# Antibody Fv variants against nuclear receptor 2C2-associated protein

Target, nuclear receptor 2C2-associated protein: MAASVLCKDTITRVSSVLNRDVKQFGKQFLFDGREETCWNSDQGSSQWILVEFPKTVLVSQIHIQFQGGFSCSTCTLEGCQNDEEFVKVADIYPEDSNTLQRFSFSQHSVTKLKISFHKSTDFFGRIIVYHLDLLG

Starting Fv: VH: EVQLVQSGAEVKKPGSSVKVSCKASGGSLRDYAFSWVRQAPGQGLEWMGGIIPAFDIINYAQKFQGRVTITADESTSTAYMELSSLRSEDTAVYYCARRSLLPGDFSISWGQGTLVTVSS VL: NFMLTQPHSVSESPGKTVTISCTRSSGSIGYLTVYWYQQRPGSAPTTVIYRDNNRPSGVPDRFSGSIDSSSNSASLTISGLKTEDEADYYCQSGDSSEGLLVFGGGTKLTVL

Predicted complex (target, then binder):
């Protein structure tokens, strides 16, 4: 029923990359479908992923796969249309697990979606994500 | 129950260096984050630095930057902390601590401590 | 760069309840998780609370942790005090901007 809303023209930004090594740990590894590659954030108090869609999409589901030890207890999803103010879409509560986790929430029309990671299991606020998908 | 076994007590002269080892039984070092924490006589716990071998992440407390070197040897399951240019204020018990990075495991294990005495 | 401030000492009678505070000087206490360690004389520290309010296996349920955002502090509460609880207690959190672990100054608990 729900299908991915990501496409080749989707623009992704991340809060940070470990040692600024985008070739090894960059945002492209969120979507490459490979089990061994990942986005590694650097240390920091504010970790997030921002996804910008070329057109308005309806989003109602997130699939996310963390590295254990570098996950979070709460993710906040916020979205907006065009350059309007961001509004809360959902809070999700991942488990500290290496498995792909799926979360459903009320449908929202957005051109941008921000995923903020709170209470990292890492002492220095790092987040590691092997896979991310957004569906609607 | 996992145990961290540290090297024995040492007596050092000012200006010398000490290297303390912390051997973990079982498992891969790559599944853990390690910290070094010292405690001077009658004082509190003071973090010196840490290492996460799986990602080659090393952090040092500002106070010890330039004097401390933290390493890990995955083949021997051993973490090390070396402190150089020793002075009497470095007399303390040095602990290693290990936090699991395994999914759902938030355990922290402490080594028994290594007394380093710096005296002339 | 922040400090975690704990009272130097606290005391209470057996069977009573004590709370040890841990106040963060700048930035939010709720930003990263807080750990609590118990250290008896001559021994290595042991963990009594992880990630704010969770107990490791073997730690009695009379030990609990909490976060108070309004006072920007964490607390360790020990109910039903026993003489064996007499120890030093340390809180700890991370400074994600500097990549440091920060310990509180420690609190000596005396059970009279």
């Amino acid at each position: 029923m729900a299908a991915s809303v990501l496409c080749k023209d989707t623009i992704t930004r991340v809060s940070s990359v470990l040692n600024r090594d985008v070739k090894q740990f960059g945002k492209q590894f969120l979507f490459d479908g490979r089990e061994e590659t990942c986005w590694n954030s650097d240390q920091g108090s504010s970790q997030w992923i921002l996804v910008e869609f070329p057109k308005t999409v309806l989003v109602s589901q997130i699939h996310i796969q963390f590295q254990g030890g570098f996950s979070c207890s709460t993710c906040t999803l916020e979205g907006c249309q065009n350059d309007e103010e961001f509004v809360k879409v959902a809070d999700i509560y991942p488990e500290d697990s290496n498995t792909l986790q799926r979360f459903s929430f009320s449908q929202h029309s957005v051109t941008k979606l921000k995923i903020s990671f709170h209470k990292s299991t890492d002492f220095f606020g790092r987040i590691i994500v092997y896979h991310l998908d957004l569906l609607g | 129950e996992v145990q961290l076994v540290q090297s024995g007590a040492e007596v050092k002269k000012p200006g010398s260096s000490v290297k303390v080892s912390c051997k973990a039984s079982g498992g891969s070092l790559r599944d853990y984050a390690f910290s070094w924490v010292r405690q001077a006589p009658g004082q509190g716990l003071e973090w010196m630095g840490g290492i996460i071998p799986a990602f080659d992440i090393i952090n040092y407390a500002q106070k010890f930057q330039g004097r401390v070197t933290i390493t890990a040897d995955e083949s021997t399951s051993t973490a090390y902390m070396e402190l150089s240019s020793l002075r009497s204020e470095d007399t303390a018990v040095y602990y290693c601590a290990r936090r699991s990075l395994l999914p759902g495991d938030f355990s922290i294990s402490w080594g028994q401590g290594t007394l380093v005495t710096v005296s002339s | 760069n922040f400090m975690l401030t704990q009272p130097h000492s606290v005391s209470e009678s057996p069977g009573k309840t004590v709370t040890i505070s841990c106040t963060r000087s700048s930035g939010s206490i709720g930003y990263l998780t807080v750990y609590w360690y118990q250290q008896r004389p001559g021994s290595a520290p042991t963990t009594v609370i992880y990630r704010d309010n969770n107990r490791p296996s073997g730690v009695p349920d009379r030990f609990s942790g909490s976060i108070d955002s309004s006072s920007n502090s964490a607390s360790l509460t020990i109910s039903g005090l026993k003489t064996e609880d007499e120890a030093d207690y340390y809180c700890q959190s991370g400074d994600s901007s500097e990549g440091l672990l920060v310990f509180g100054g420690g609190t000596k608990l005396t059970v009279l």

The site consists mostly of target loops. Target Lys119 to Phe124 face the light chain and parts of the heavy chain, while target Phe70 lies against CDR-H2 and CDR-H3. CDR-H3 also reaches target Asp96, and the light chain covers target Gly44 and Ser45. Numbering is sequential along each chain.

Structures and outcomes alike are computed rather than measured, with each binding change reflecting how a structure prediction model rates the interface. Each mutant is made from, and compared with, the best design so far, called the reference.

## Light-chain D95F

Light-chain Asp95, in CDR-L3, only grazes target Phe124. Phenylalanine here is predicted to diminish binding sharply, and the starting design remains the reference.

The model cannot place the mutant reliably, and so faint an original contact does not explain the loss. Aspartate may support the loop's shape, or the ring may lack room.

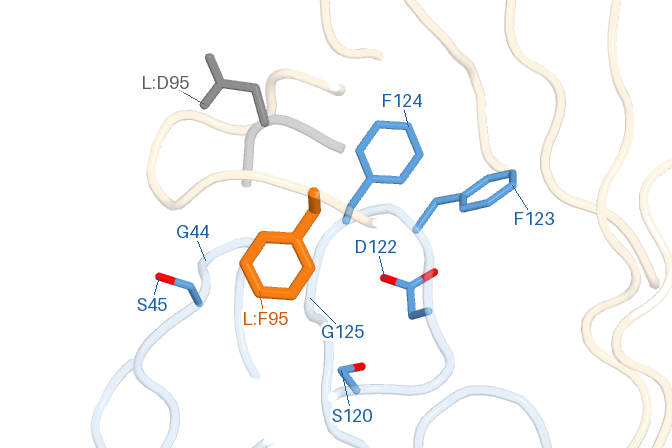
Light-chain D95F near target Gly44, Ser45 and Phe124, with the old side chain gray, the new one orange and target residues blue. In every panel, a dashed line is a polar contact in that particular model; the text follows the consensus of the predictions, so the two can differ.

## Heavy-chain R99E + light-chain L101A

Heavy-chain Arg99, in CDR-H3, hydrogen-bonds to the backbone of target Gly69 and Thr121 and leans on target Phe123. Light-chain Leu101, in CDR-L3, covers target Phe123 and Phe124. The double mutant is expected to be a much weaker binder and is dropped.

No dependable bound structure emerges. Glutamate cannot donate arginine's hydrogen bonds, and alanine offers the rings little cover, so either change could be responsible.

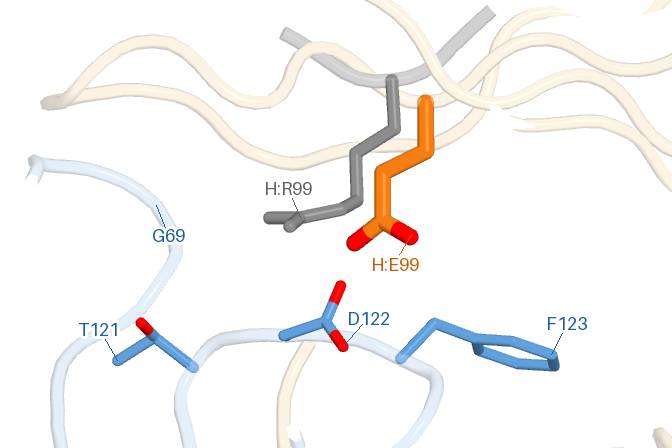
Heavy-chain R99E with target Gly69, Thr121, Asp122 and Phe123.

## Heavy-chain F55H

In CDR-H2, heavy-chain Phe55 rests against target Phe70 and Ile128. The histidine mutant underperforms in silico, so phenylalanine stays.

Its placement is too uncertain for contacts to be read. Histidine keeps a ring, but a smaller, more polar one that probably suits this hydrophobic patch less well.

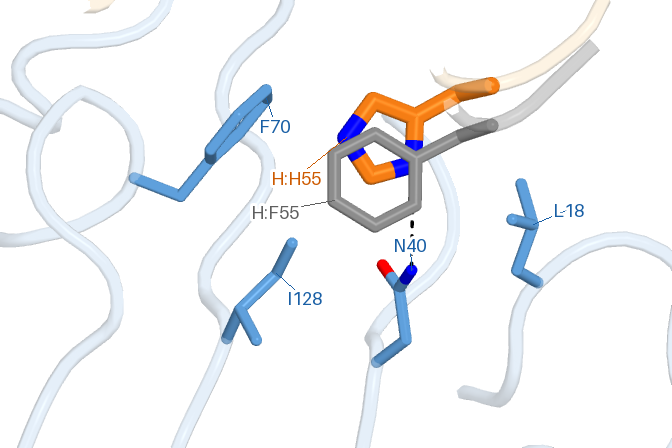
Heavy-chain F55H among target Leu18, Asn40, Phe70 and Ile128.

## Light-chain S96I

Light-chain Ser96, in CDR-L3, sits against target Gly44 and Phe124 and hydrogen-bonds to the backbone of target Ser45. Isoleucine is predicted to destabilize the complex severely and is not kept.

The model finds no convincing arrangement. Isoleucine lacks the hydroxyl, and its branched bulk may not fit so close to the target backbone.

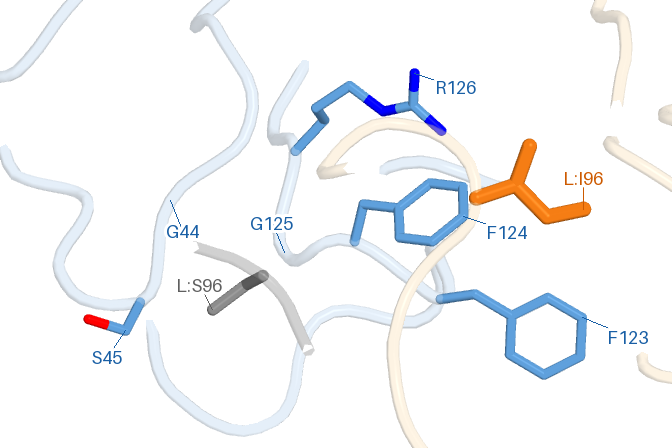
Light-chain S96I, laid onto the earlier design's pose, near target Gly44, Ser45 and Phe124.

## Light-chain T33F

Light-chain Thr33, in CDR-L1, contacts target Lys119. With phenylalanine, the design is expected to be a much stronger binder, and it becomes the reference.

The ring lies along target Lys119, Ser120 and Thr121, plausibly covering surface that threonine leaves open. Elsewhere, heavy-chain Arg99 gains a salt bridge to target Asp122, and heavy-chain Asn59 and Ile108 meet target Phe124 and Phe123, respectively. Heavy-chain Gly104 loses its hydrogen bonds to target Asp96, and heavy-chain Phe106 leaves target Thr121. Part of the benefit may therefore come from a wider resettling of the interface.

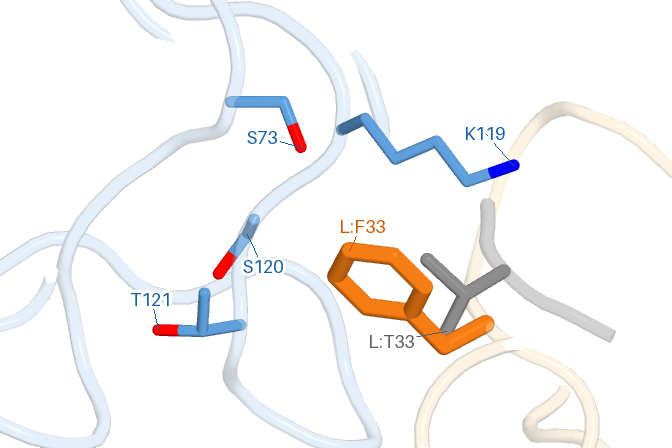
Light-chain T33F beside target Ser73, Lys119, Ser120 and Thr121.

## Light-chain L100T

Light-chain Leu100, in CDR-L3, makes only glancing contact with target Phe124. Threonine leaves predicted binding essentially unchanged, and the reference keeps leucine.

The new side chain brushes the same ring, which suggests that this position contributes little. Light-chain Arg51 loses contact with target Thr121 at no evident cost.

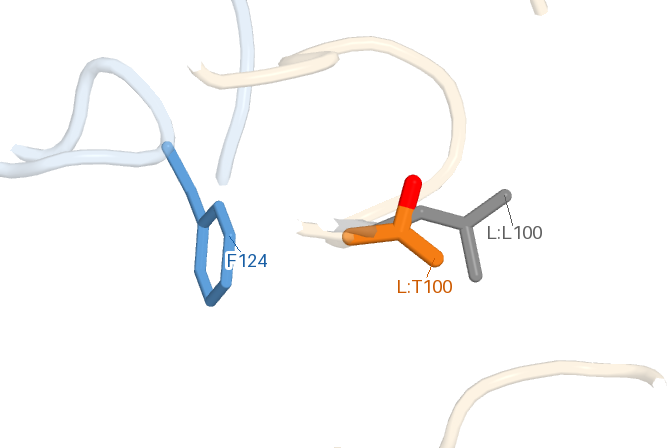
Light-chain L100T next to target Phe124.

## Heavy-chain F106K

Heavy-chain Phe106, in CDR-H3, lies against target Asp96. Lysine is predicted to boost binding and joins light-chain T33F in the reference.

Lysine preserves the contact and adds a salt bridge to target Asp96. Its methylene groups can supply packing while its charged tip pairs with the carboxylate, likely a better match than a neutral ring.

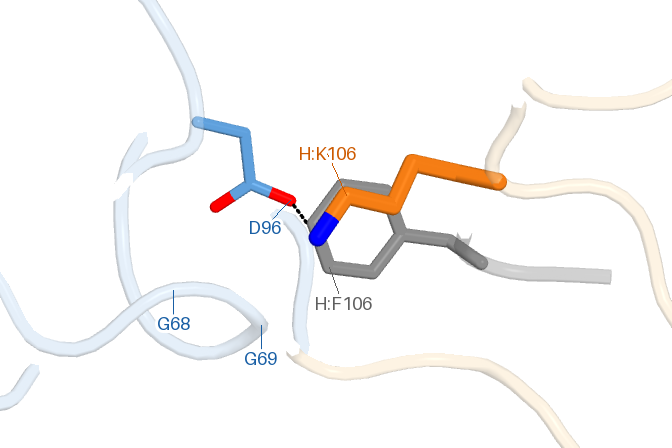
Heavy-chain F106K with target Gly68, Gly69 and Asp96.

## Light-chain D52V

Light-chain Asp52, in CDR-L2, forms a salt bridge with target Lys119. The valine mutant underperforms by a wide margin in silico and is set aside.

Valine makes no lasting target contact, and the backbone of light-chain Gly30 also loses its hydrogen bond to target Lys119. The aspartate probably both offsets the lysine's charge and positions it for CDR-L1.

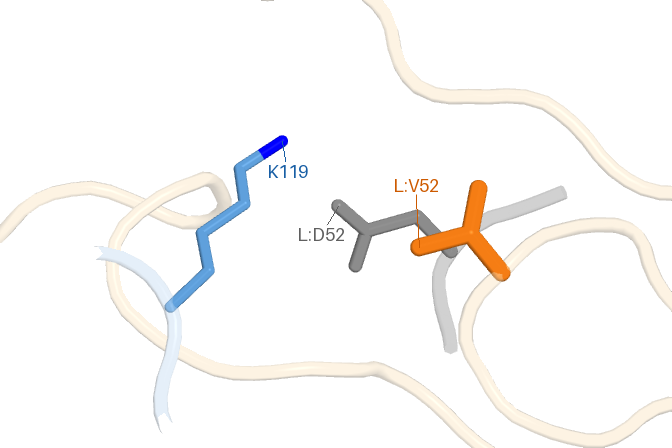
Light-chain D52V beside target Lys119.

## Light-chain D95F on the updated reference

With light-chain T33F and heavy-chain F106K present, light-chain Asp95 still only skims target Phe124. Phenylalanine is again predicted to destabilize the complex greatly, and aspartate is retained.

Once more there is no trustworthy bound structure. The repeat suggests a local problem of space or loop shape that gains elsewhere cannot offset.

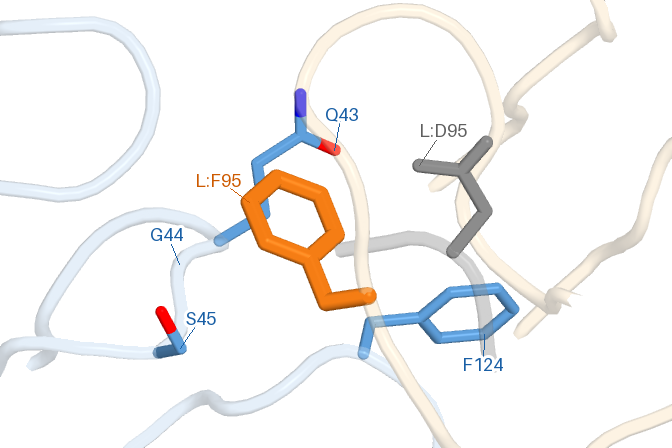
Light-chain D95F with target Gln43, Gly44, Ser45 and Phe124.

## Heavy-chain I57Q + light-chain L32F

Heavy-chain Ile57, in CDR-H2, contacts target Leu18. Light-chain Leu32, in CDR-L1, lightly touches target Lys119, Ser120, Asp122, Phe123 and Gly125. Together the changes are predicted to diminish binding greatly, and neither is kept.

Heavy-chain Gln57 lies along target Arg126 and hydrogen-bonds to it, while heavy-chain Asn59 switches its hydrogen bond from that arginine to target Gln43. Light-chain Phe32 reaches target Ser45 and Phe124, but light-chain Ser96 loses target Phe124, and light-chain Ser97 loses its backbone hydrogen bond to target Gln43. The new contacts may displace more useful ones, though the two changes' effects cannot be separated.

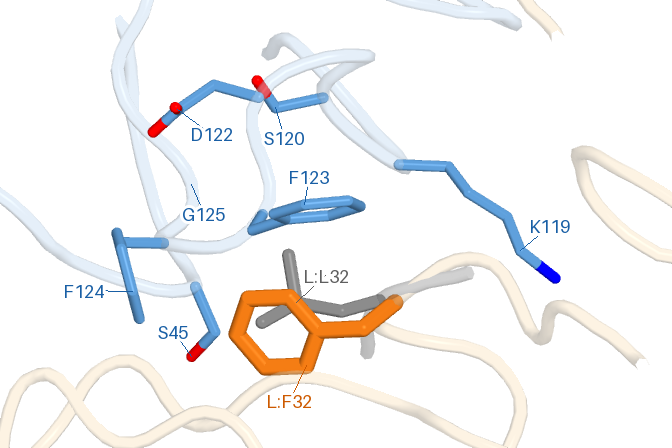
Light-chain L32F near target Ser45, Lys119, Phe123 and Phe124.

## Heavy-chain K106L

Heavy-chain Lys106 rests against target Asp96 and pairs with its charge. The leucine mutant is expected to be a weaker binder, so lysine stays.

Leucine scarcely reaches the aspartate. With both phenylalanine and leucine ranking below lysine, positive charge appears to matter more here than hydrophobic bulk.

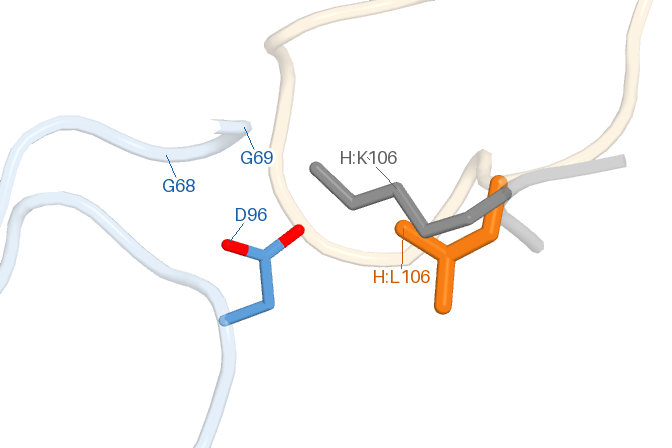
Heavy-chain K106L with target Gly68, Gly69 and Asp96.

## Heavy-chain A54L + light-chain L100T

Heavy-chain Ala54, in CDR-H2, has no consistent target contact, and light-chain Leu100 just brushes target Phe124. This mutant outperforms the reference in silico, and both changes are carried forward.

Heavy-chain Leu54 now reaches target Gln67, and the adjacent heavy-chain Phe55 gains contact with target Cys38. Light-chain Thr100 remains marginal. Because light-chain L100T alone is neutral on an earlier reference, the added reach of heavy-chain Leu54 is the likelier cause, although it is not tested alone.

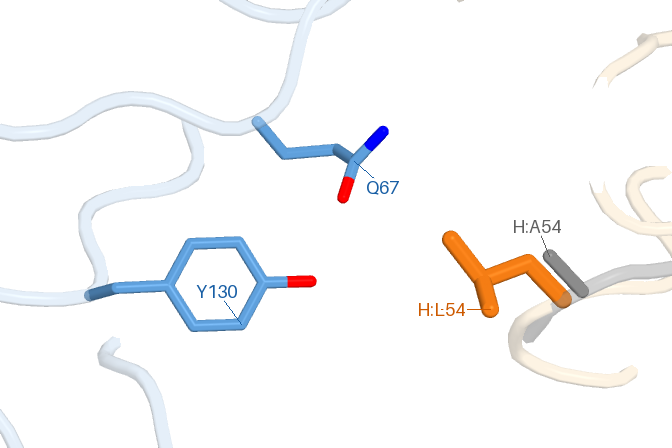
Heavy-chain A54L beside target Gln67 and Tyr130.

## Heavy-chain R99E + light-chain F33T

Heavy-chain Arg99 bridges to target Asp122, hydrogen-bonds to the backbone of target Gly69 and contacts target Phe123, though it sits near the like charge of target Arg126. Light-chain Phe33 spans target Lys119 to Thr121. Replacing both is predicted to destabilize the complex severely, and the reference stands.

Heavy-chain Glu99 and light-chain Thr33 keep only faint contacts. Heavy-chain Lys106 loses a hydrogen bond to the backbone of target Asp96, while the backbone of light-chain Leu32 gains one to target Lys119. Undoing the favorable light-chain T33F probably hurts, and glutamate may also repel target Asp122, but their shares are unresolved.

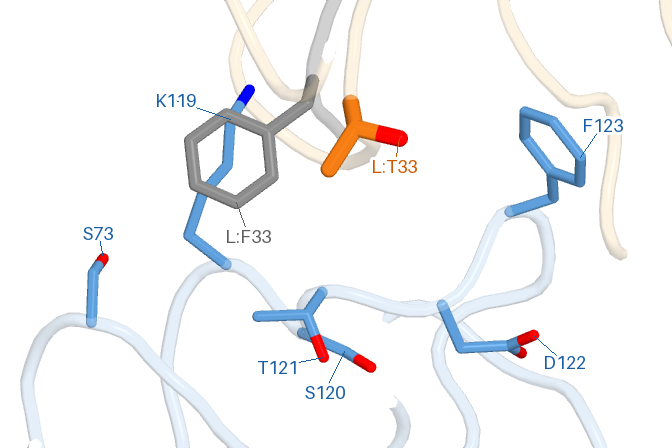
Light-chain F33T with target Ser73 and Lys119 through Phe123.

## Light-chain F33Y + D52F

Light-chain Phe33 covers target Lys119, Ser120 and Thr121, and light-chain Asp52 forms a salt bridge with that lysine. The double mutant underperforms in silico and is not adopted.

Light-chain Tyr33 keeps the ring contacts and hydrogen-bonds to target Ser73, while light-chain Phe52 lies against target Lys119 without balancing its charge. Heavy-chain Leu101 gains target Gly68, light-chain Leu32 gains target Phe124, and light-chain Tyr31 loses target Ser45. The missing salt bridge is a plausible cause, in line with light-chain D52V, leaving tyrosine's own effect unknown.

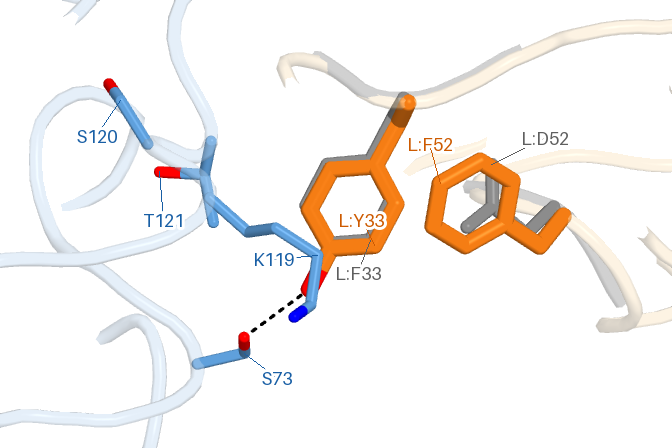
Light-chain F33Y + D52F around target Ser73, Lys119, Ser120 and Thr121.

## Heavy-chain N59Q

Heavy-chain Asn59, in CDR-H2, touches target Phe124 and hydrogen-bonds to target Arg126. Glutamine is expected to bind about equally well, and the reference keeps asparagine.

The longer amide retains these interactions and adds a hydrogen bond to target Gln43. The cost of shedding water and ordering a more flexible side chain may cancel that gain.

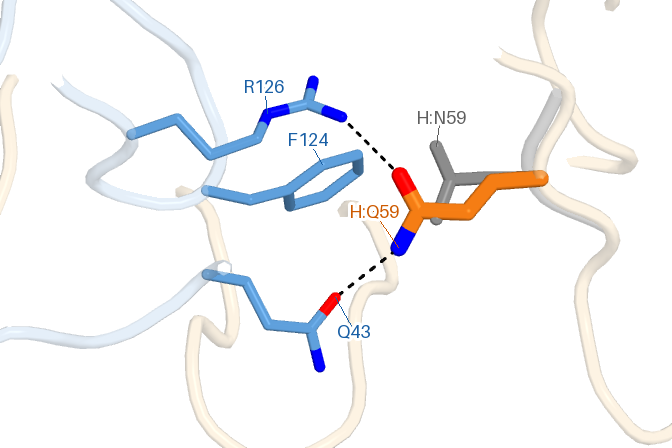
Heavy-chain N59Q with target Gln43, Phe124 and Arg126.

## The best design and what the predictions favor

The best design carries light-chain T33F + L100T and heavy-chain A54L + F106K. Its interface is modelled with confidence, and it is expected to be a much stronger binder than the starting Fv.

Final Fv: VH: EVQLVQSGAEVKKPGSSVKVSCKASGGSLRDYAFSWVRQAPGQGLEWMGGIIPLFDIINYAQKFQGRVTITADESTSTAYMELSSLRSEDTAVYYCARRSLLPGDKSISWGQGTLVTVSS VL: NFMLTQPHSVSESPGKTVTISCTRSSGSIGYLFVYWYQQRPGSAPTTVIYRDNNRPSGVPDRFSGSIDSSSNSASLTISGLKTEDEADYYCQSGDSSEGTLVFGGGTKLTVL

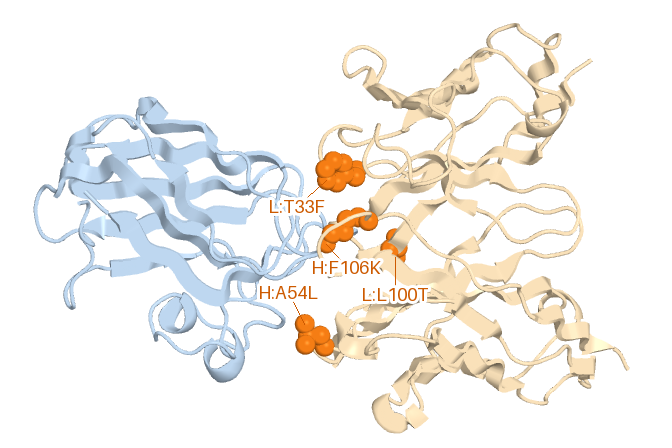
The whole final complex, with the target pale blue, the binder pale orange and side chains that differ from the start as orange spheres.

The predictions favor an aromatic ring at light-chain position 33, lying along target Lys119 to Thr121. They also favor complementary charges: light-chain Asp52 for target Lys119, and heavy-chain Lys106 for target Asp96. Heavy-chain Arg99 at target Asp122 and light-chain Leu101 over target Phe123 and Phe124 look worth keeping, though the evidence comes only from double mutants. In CDR-H2, hydrophobic side chains are preferred at heavy-chain Phe55 and probably Leu54.

Light-chain position 100 accepts leucine or threonine, and heavy-chain position 59 accepts either amide. The predictions disfavor breaking the salt bridges or putting bulky hydrophobic residues in place of light-chain Asp95 and Ser96. Added bulk seems to help where it reaches open target surface, while the CDR-L3 positions near target Gly44, Ser45 and Phe124 that start small and polar fare best left that way.